Designing a nanobody against an acyl carrier protein

The target is the acyl carrier protein of Nocardia tengchongensis: MIVLRDGLRDELAKVLGCPAAEVDDTATFEDLGIDSVFGVMFIQSVNRRYGLKEPLDLTERCRDLDELDRYLATRIPEASR

The starting nanobody, numbered sequentially, is: DVQLVESGGGLVQAGGSLGLSCAASGTLIKDNRMGWYRQAPGKQREMVATSSKGGVTHYADSAKGRFTISRDNAKNTVYLQMNSLKPEDTAVYYCNYMAVDSRYRLYEYWGQGTQVTVSS

Predicted structure:
Amino acid sequence: MIVLRDGLRDELAKVLGCPAAEVDDTATFEDLGIDSVFGVMFIQSVNRRYGLKEPLDLTERCRDLDELDRYLATRIPEASR
Amino acid sequence: DVQLVESGGGLVQAGGSLGLSCAASGTLIKDNRMGWYRQAPGKQREMVATSSKGGVTHYADSAKGRFTISRDNAKNTVYLQMNSLKPEDTAVYYCNYMAVDSRYRLYEYWGQGTQVTVSS
């Protein structure tokens, strides 16, 4: 199983069109240029990756990867993380 | 009815420059995420450059430092300036408009594409 945080960074990097190593984990989604469009695309890809049905507005409720990681940790069975 | 019309494609020698334009109608580009994508024969369509509604731009690694996305809201037109062109930049280039409605449904609109061919 891939570590959840690494998987989230990978999916965010794909939406941004950059290598995962270039994603600033401390930046907010707003600072990264994640608008409603990229936010929906990102959460769709996260849902697809982890078999989730989380709301597509999550990047408006979680300001950065750290908050999103903590939120999803409560939603994903431990064996799947 | 949203329409996107690309222009400016053509044949150019390696090392040269080419400017692409995408005229939008039926919507205002200032309210939307705009982008340029390309597809070479036998390859998947890939992002080249995108501009958020707030003006934050992102570029594919293959385009960084050589390509610039820009907008003219008054002309409702988005541009892609391509410099230092290489044969591997040969592809059909597509203008793209993306929006999300109040139910968070994603809408994507694409132009017909303009061919860019870079000869050695």

All structures and outcomes here are computed rather than measured, so real binding may differ.

Problem: In the binder's CDR2, V56 rests on target G33, while H58 contacts target L16 and hydrogen-bonds to the L32 backbone. What do V56Q and H58V do?

Solution: Computed binding is about level, so the starting design remains the incumbent. Q56 only grazes G33, V58 lies against target L16 and F38, and binder K64 loses its salt bridge to target E22. New nonpolar packing may offset the lost polar contacts.

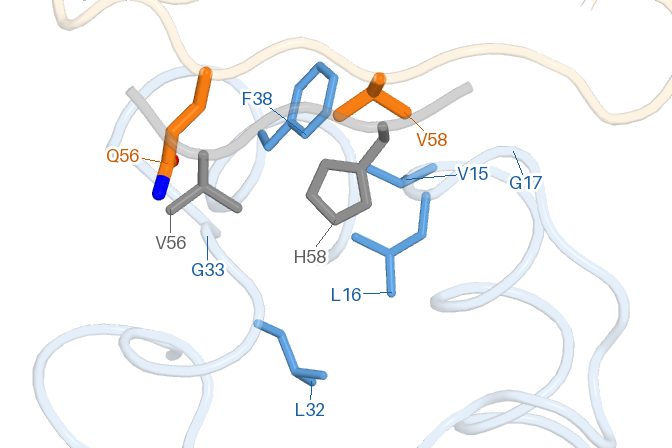
H58V and V56Q near target L16, G33 and F38, with old side chains gray, new ones orange and target residues blue. In every panel, a dashed line is a polar contact in that particular model; the text counts only contacts that most of the models share.

Problem: Binder V56 touches target G33, and Y107 in CDR3 has no lasting target contact. How do V56I and Y107F fare?

Solution: Predicted stability hardly moves, and the incumbent stays. I56 keeps the G33 contact and F107 gains none, so these conservative substitutions seem to add little.

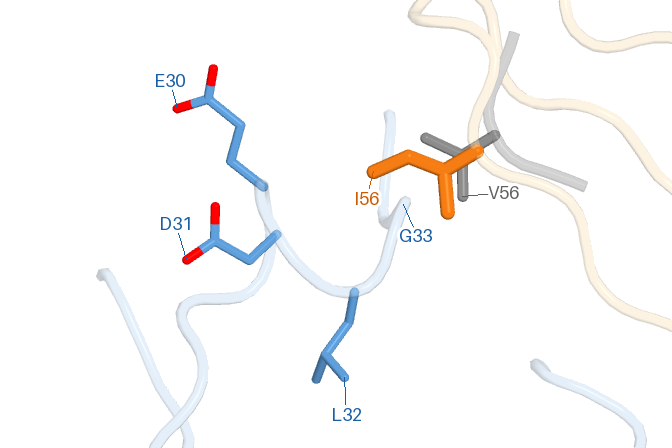
V56I beside target L32 and G33.

Problem: In CDR1, binder R33 forms a salt bridge with target D35, hydrogen-bonds to the G33 backbone and lies against V37 and F38. Binder S52 in CDR2 skims G33 and D35. What follows from R33K with S52H?

Solution: The pair is predicted to destabilize the complex greatly and is dropped. No reliable binding arrangement emerges. Lysine keeps the charge but may miss arginine's hydrogen bonds, or histidine may crowd the site.

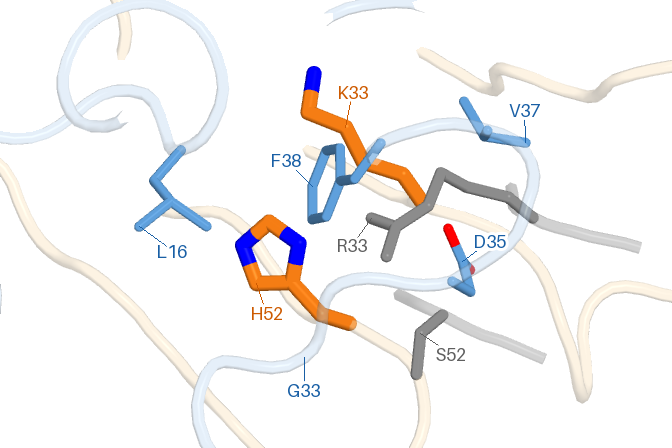
R33K and S52H near target G33, D35 and F38.

Problem: Binder M98 in CDR3 leans on target V37, as V56 does on G33. What about V56N with M98I?

Solution: This variant is predicted to bind worse and is set aside. Its placement is uncertain. Branched isoleucine may fit less well than flexible methionine, though asparagine could also be responsible.

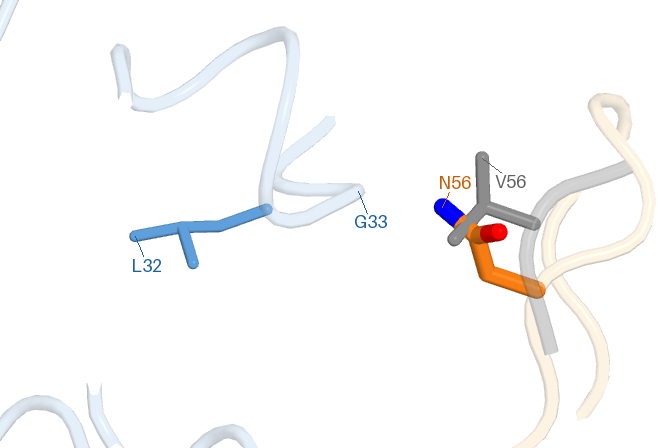
V56N beside target L32 and G33.

Problem: In CDR3, binder V100 covers target S36, V37 and V40, and L106 touches V37. Binder Y104 meets target V40 and D57 and hydrogen-bonds to E60. What happens with V100S, Y104R and L106E?

Solution: Computed binding goes down sharply, leaving the incumbent in place. The model cannot settle on a pose, plausibly because polar and charged groups now face a greasy patch.

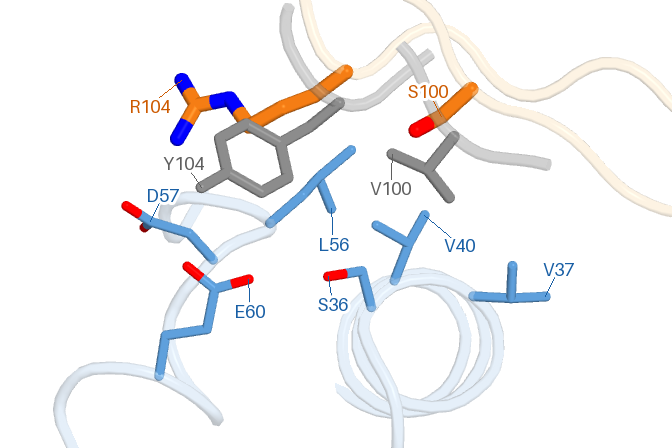
Y104R and V100S, overlaid on the incumbent's pose, near target V37, V40 and E60.

Problem: Binder R33 engages target G33, D35, V37 and F38, and V56 also touches G33. How do R33L and V56M compare?

Solution: They are predicted to destabilize the complex and are not kept. The geometry is unresolved, but leucine can supply neither the salt bridge nor the hydrogen bond, a likely cost.

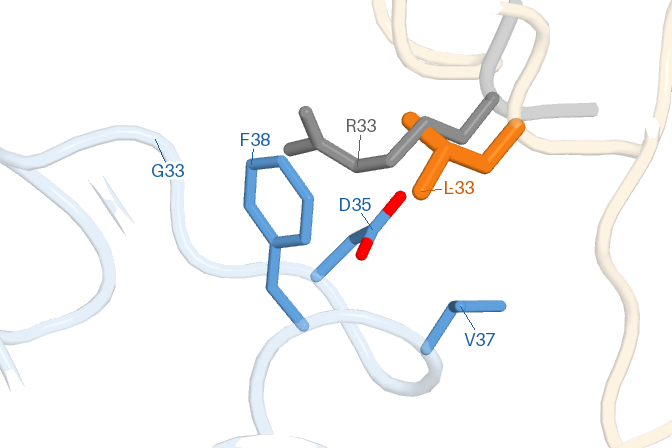
R33L near target G33, D35, V37 and F38.

Problem: Binder V56 sits on target G33, Y59 in CDR2 brushes target G17, and A99 in CDR3 brushes target V37. What comes of V56Q, Y59G and A99L?

Solution: The variant is predicted to bind better and becomes the incumbent. All three positions keep much the same contacts, which leaves the gain unexplained.

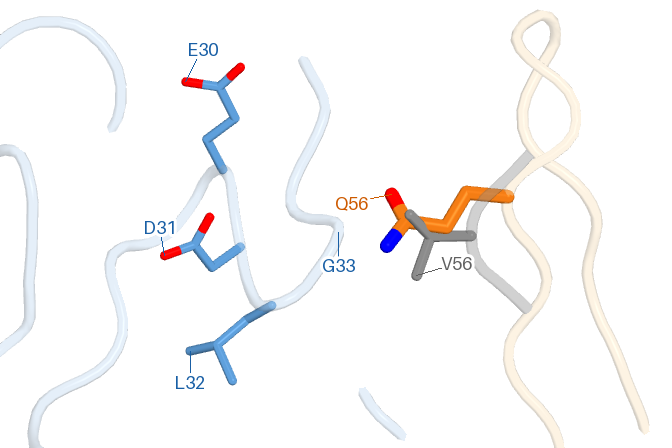
V56Q beside target L32 and G33.

Problem: Neither binder I29 in CDR1 nor K53 in CDR2 touches the target consistently. What do I29L and K53S do?

Solution: Computed binding goes up, and both are carried forward. The new residues also lack steady contacts, so any effect is probably indirect, perhaps through loop shape.

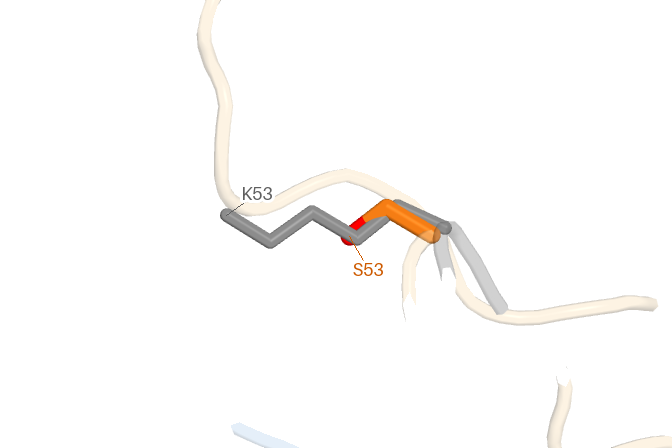
K53S, with no target residue close enough to draw.

Problem: Binder D31 in CDR1 skims target S36 and V37, R33 pairs with target D35, and Y104 bonds to target E60. How does a variant with D31Y, R33K and Y104I fare?

Solution: It is predicted to bind much worse and is discarded. No dependable pose appears. This second setback involving R33K suggests that positive charge alone is insufficient, though the other substitutions cloud the comparison.

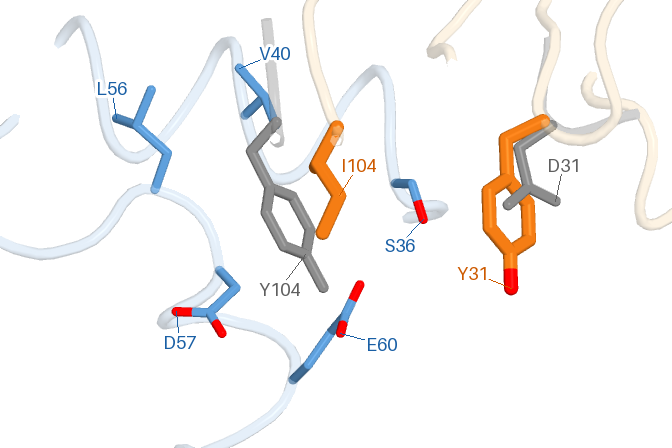
Y104I and D31Y, overlaid on the incumbent's pose, near target S36, V40 and E60.

Problem: Binder R33 bonds to target G33 and D35, and Y104 to target E60, while T50 in CDR2 just reaches target F38. What results from R33V, T50R and Y104F?

Solution: A large destabilization is predicted, so the incumbent holds. V33 retains only the V37 and F38 contacts, and F104 keeps V40 and D57 but loses E60. R50 meets F38 and hydrogen-bonds to the target V15 backbone. However, binder M47 leaves target L16, and H58 loses its hold on L32 and G33. The new arginine may displace its neighbors without replacing what R33 provided.

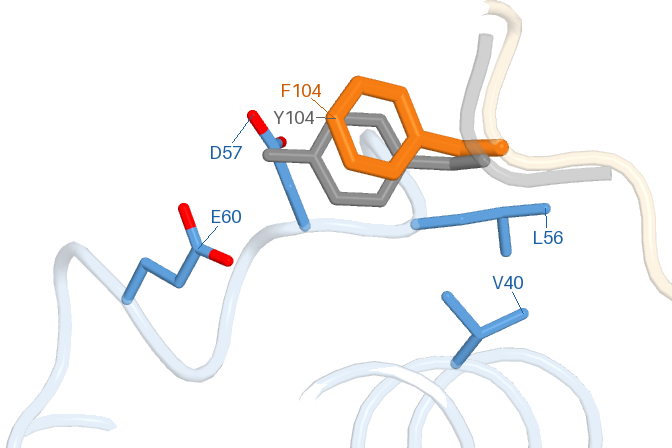
Y104F near target V40, D57 and E60.

Problem: Binder R33 pairs with target D35, L99 grazes target V37, and Y104 contacts target V40, D57 and E60. What about R33N, L99P and Y104F?

Solution: Computed binding falls steeply, and none is retained. The pose is uncertain. Asparagine is short and neutral, probably a poor replacement opposite D35, and proline may distort CDR3.

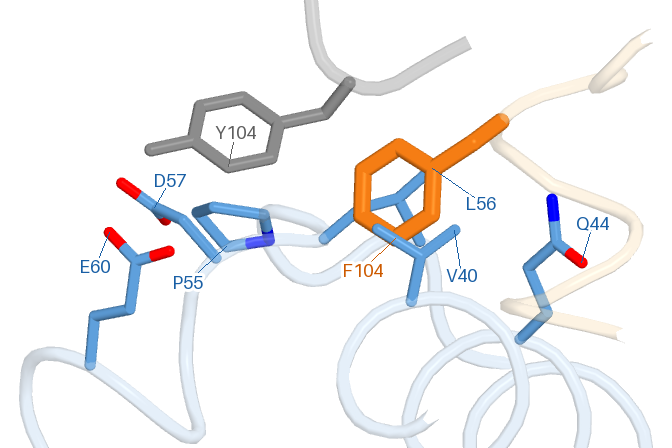
Y104F, overlaid on the incumbent's pose, near target V40, D57 and E60.

Problem: Binder R33 contacts target D35, Y104 contacts target D57 and E60, and G59 lightly touches target G17. What do R33E, G59K and Y104E do?

Solution: The variant is predicted to bind far worse and is rejected. No convincing arrangement is found. Both glutamates would face acidic target residues, making repulsion a reasonable inference.

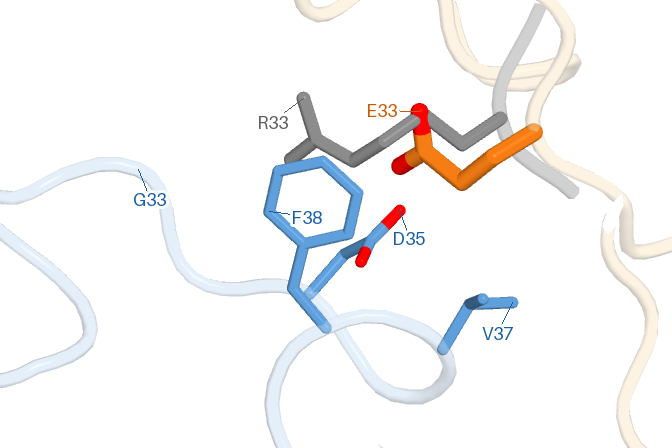
R33E near target G33, D35, V37 and F38.

Problem: In the incumbent, S52 rests against target D35, and M98 against target V37 and M41. How do S52Y and M98Y fare?

Solution: Together they are predicted to destabilize the complex severely, and both are dropped. The binder's position is ill defined. Either ring could be too bulky, consistent with the earlier variants carrying H52 or I98.

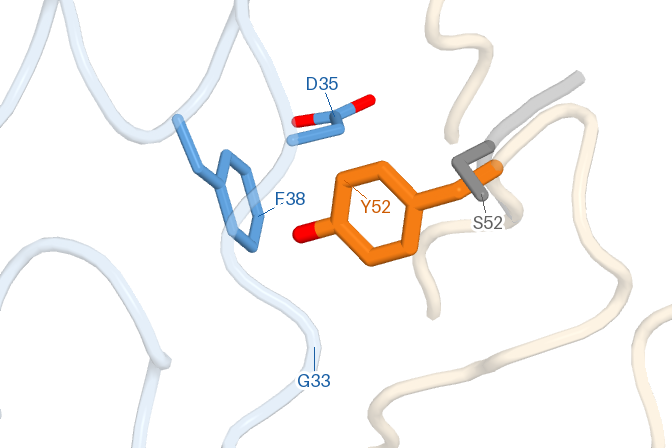
S52Y, overlaid on the incumbent's pose, near target G33, D35 and F38.

Problem: Binder D31 skims target S36 and V37, and T50 skims F38. Binder H58 contacts target L16, G33 and F38 and bonds to the L32 backbone. What follows from D31E, T50F and H58S?

Solution: Computed binding goes far down, and the incumbent stands. Without a trustworthy pose the cause is unclear, but phenylalanine may crowd F38, and serine may be too small to cover L16.

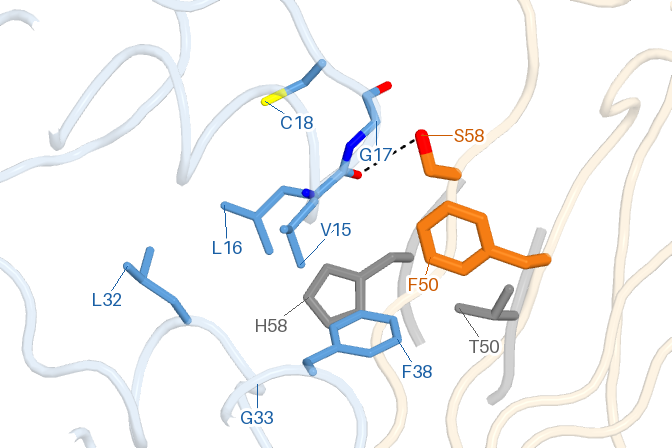
H58S and T50F near target L16, L32 and F38.

Problem: Binder N32 in CDR1 brushes target D35 and V37, R33 bonds to target G33 and D35, and L99 brushes V37. What happens with N32K, R33S and L99G?

Solution: Much worse binding is predicted, so these are left behind. The model places the binder with little certainty. A neighboring lysine apparently cannot stand in for R33, and glycine may loosen CDR3.

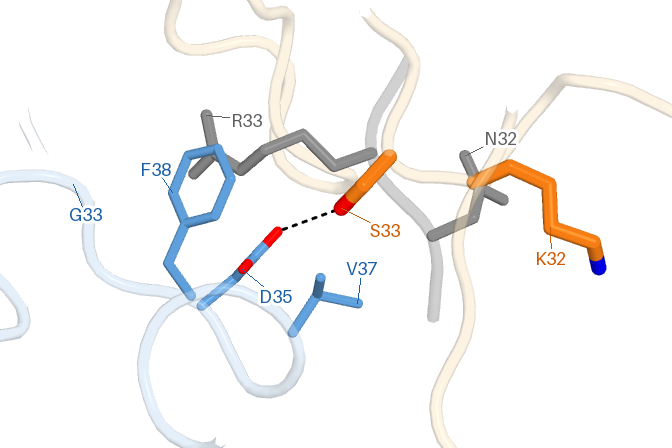
R33S and N32K near target G33, D35 and V37.

Problem: Binder H58 contacts target L16, G33 and F38 and bonds to the L32 backbone. Binder L99 grazes target V37, and Y104 meets V40 and D57 and bonds to E60. What do H58V, L99A and Y104L do?

Solution: The trio is predicted to stabilize the complex and becomes the incumbent. V58 keeps the packing without the hydrogen bond, A99 still grazes V37, and L104 trades E60 for target L56. Binder M47 gains target F38, while Q56 gains D35 and a hydrogen bond to the target I34 backbone. Closer nonpolar fit may let the binder settle further, but no single substitution can be credited.

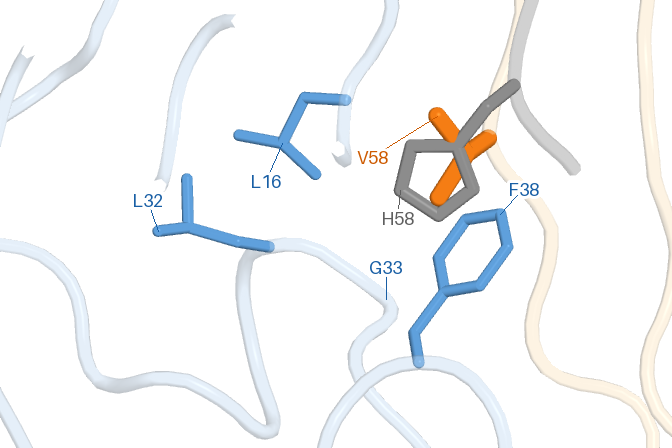
H58V near target L16, G33 and F38.

This incumbent is the best design overall, confidently modelled and predicted to bind far better than the start. It carries I29L, K53S, V56Q, H58V, Y59G and Y104L, with position 99 back to alanine: DVQLVESGGGLVQAGGSLGLSCAASGTLLKDNRMGWYRQAPGKQREMVATSSSGGQTVGADSAKGRFTISRDNAKNTVYLQMNSLKPEDTAVYYCNYMAVDSRLRLYEYWGQGTQVTVSS

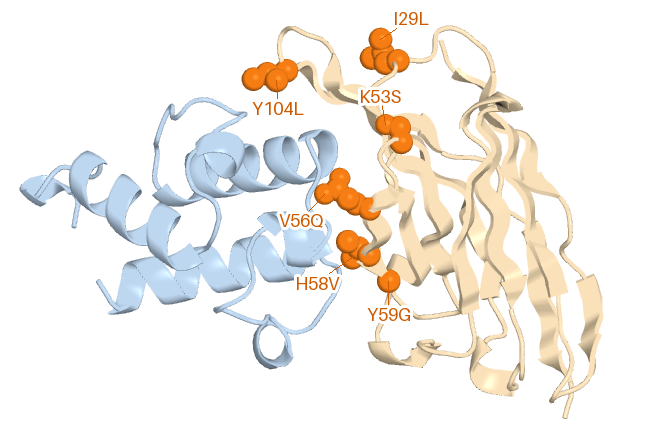
The final complex, with the target pale blue, the binder pale orange and changed side chains as orange spheres.

The predictions favor a binder that meets the target's G33–D35 loop with polar groups and covers the surrounding nonpolar surface. Arginine at binder position 33 pairs with D35 and bonds to the G33 backbone, supported by a small S52 and by Q56 at the I34 backbone. Medium-sized hydrophobic side chains suit the rest: binder M47 and V58 over target L16 and F38, binder M98, V100 and L106 over target V37, V40 and M41, and binder L104 beside target V40 and L56.

The predictions disfavor replacing R33, even with lysine, adding bulk at binder positions 50, 52 or 98, making the CDR3 contacts strongly polar, and placing acids opposite target D35, D57 or E60. Because substitutions always came in groups, each of these preferences remains an inference.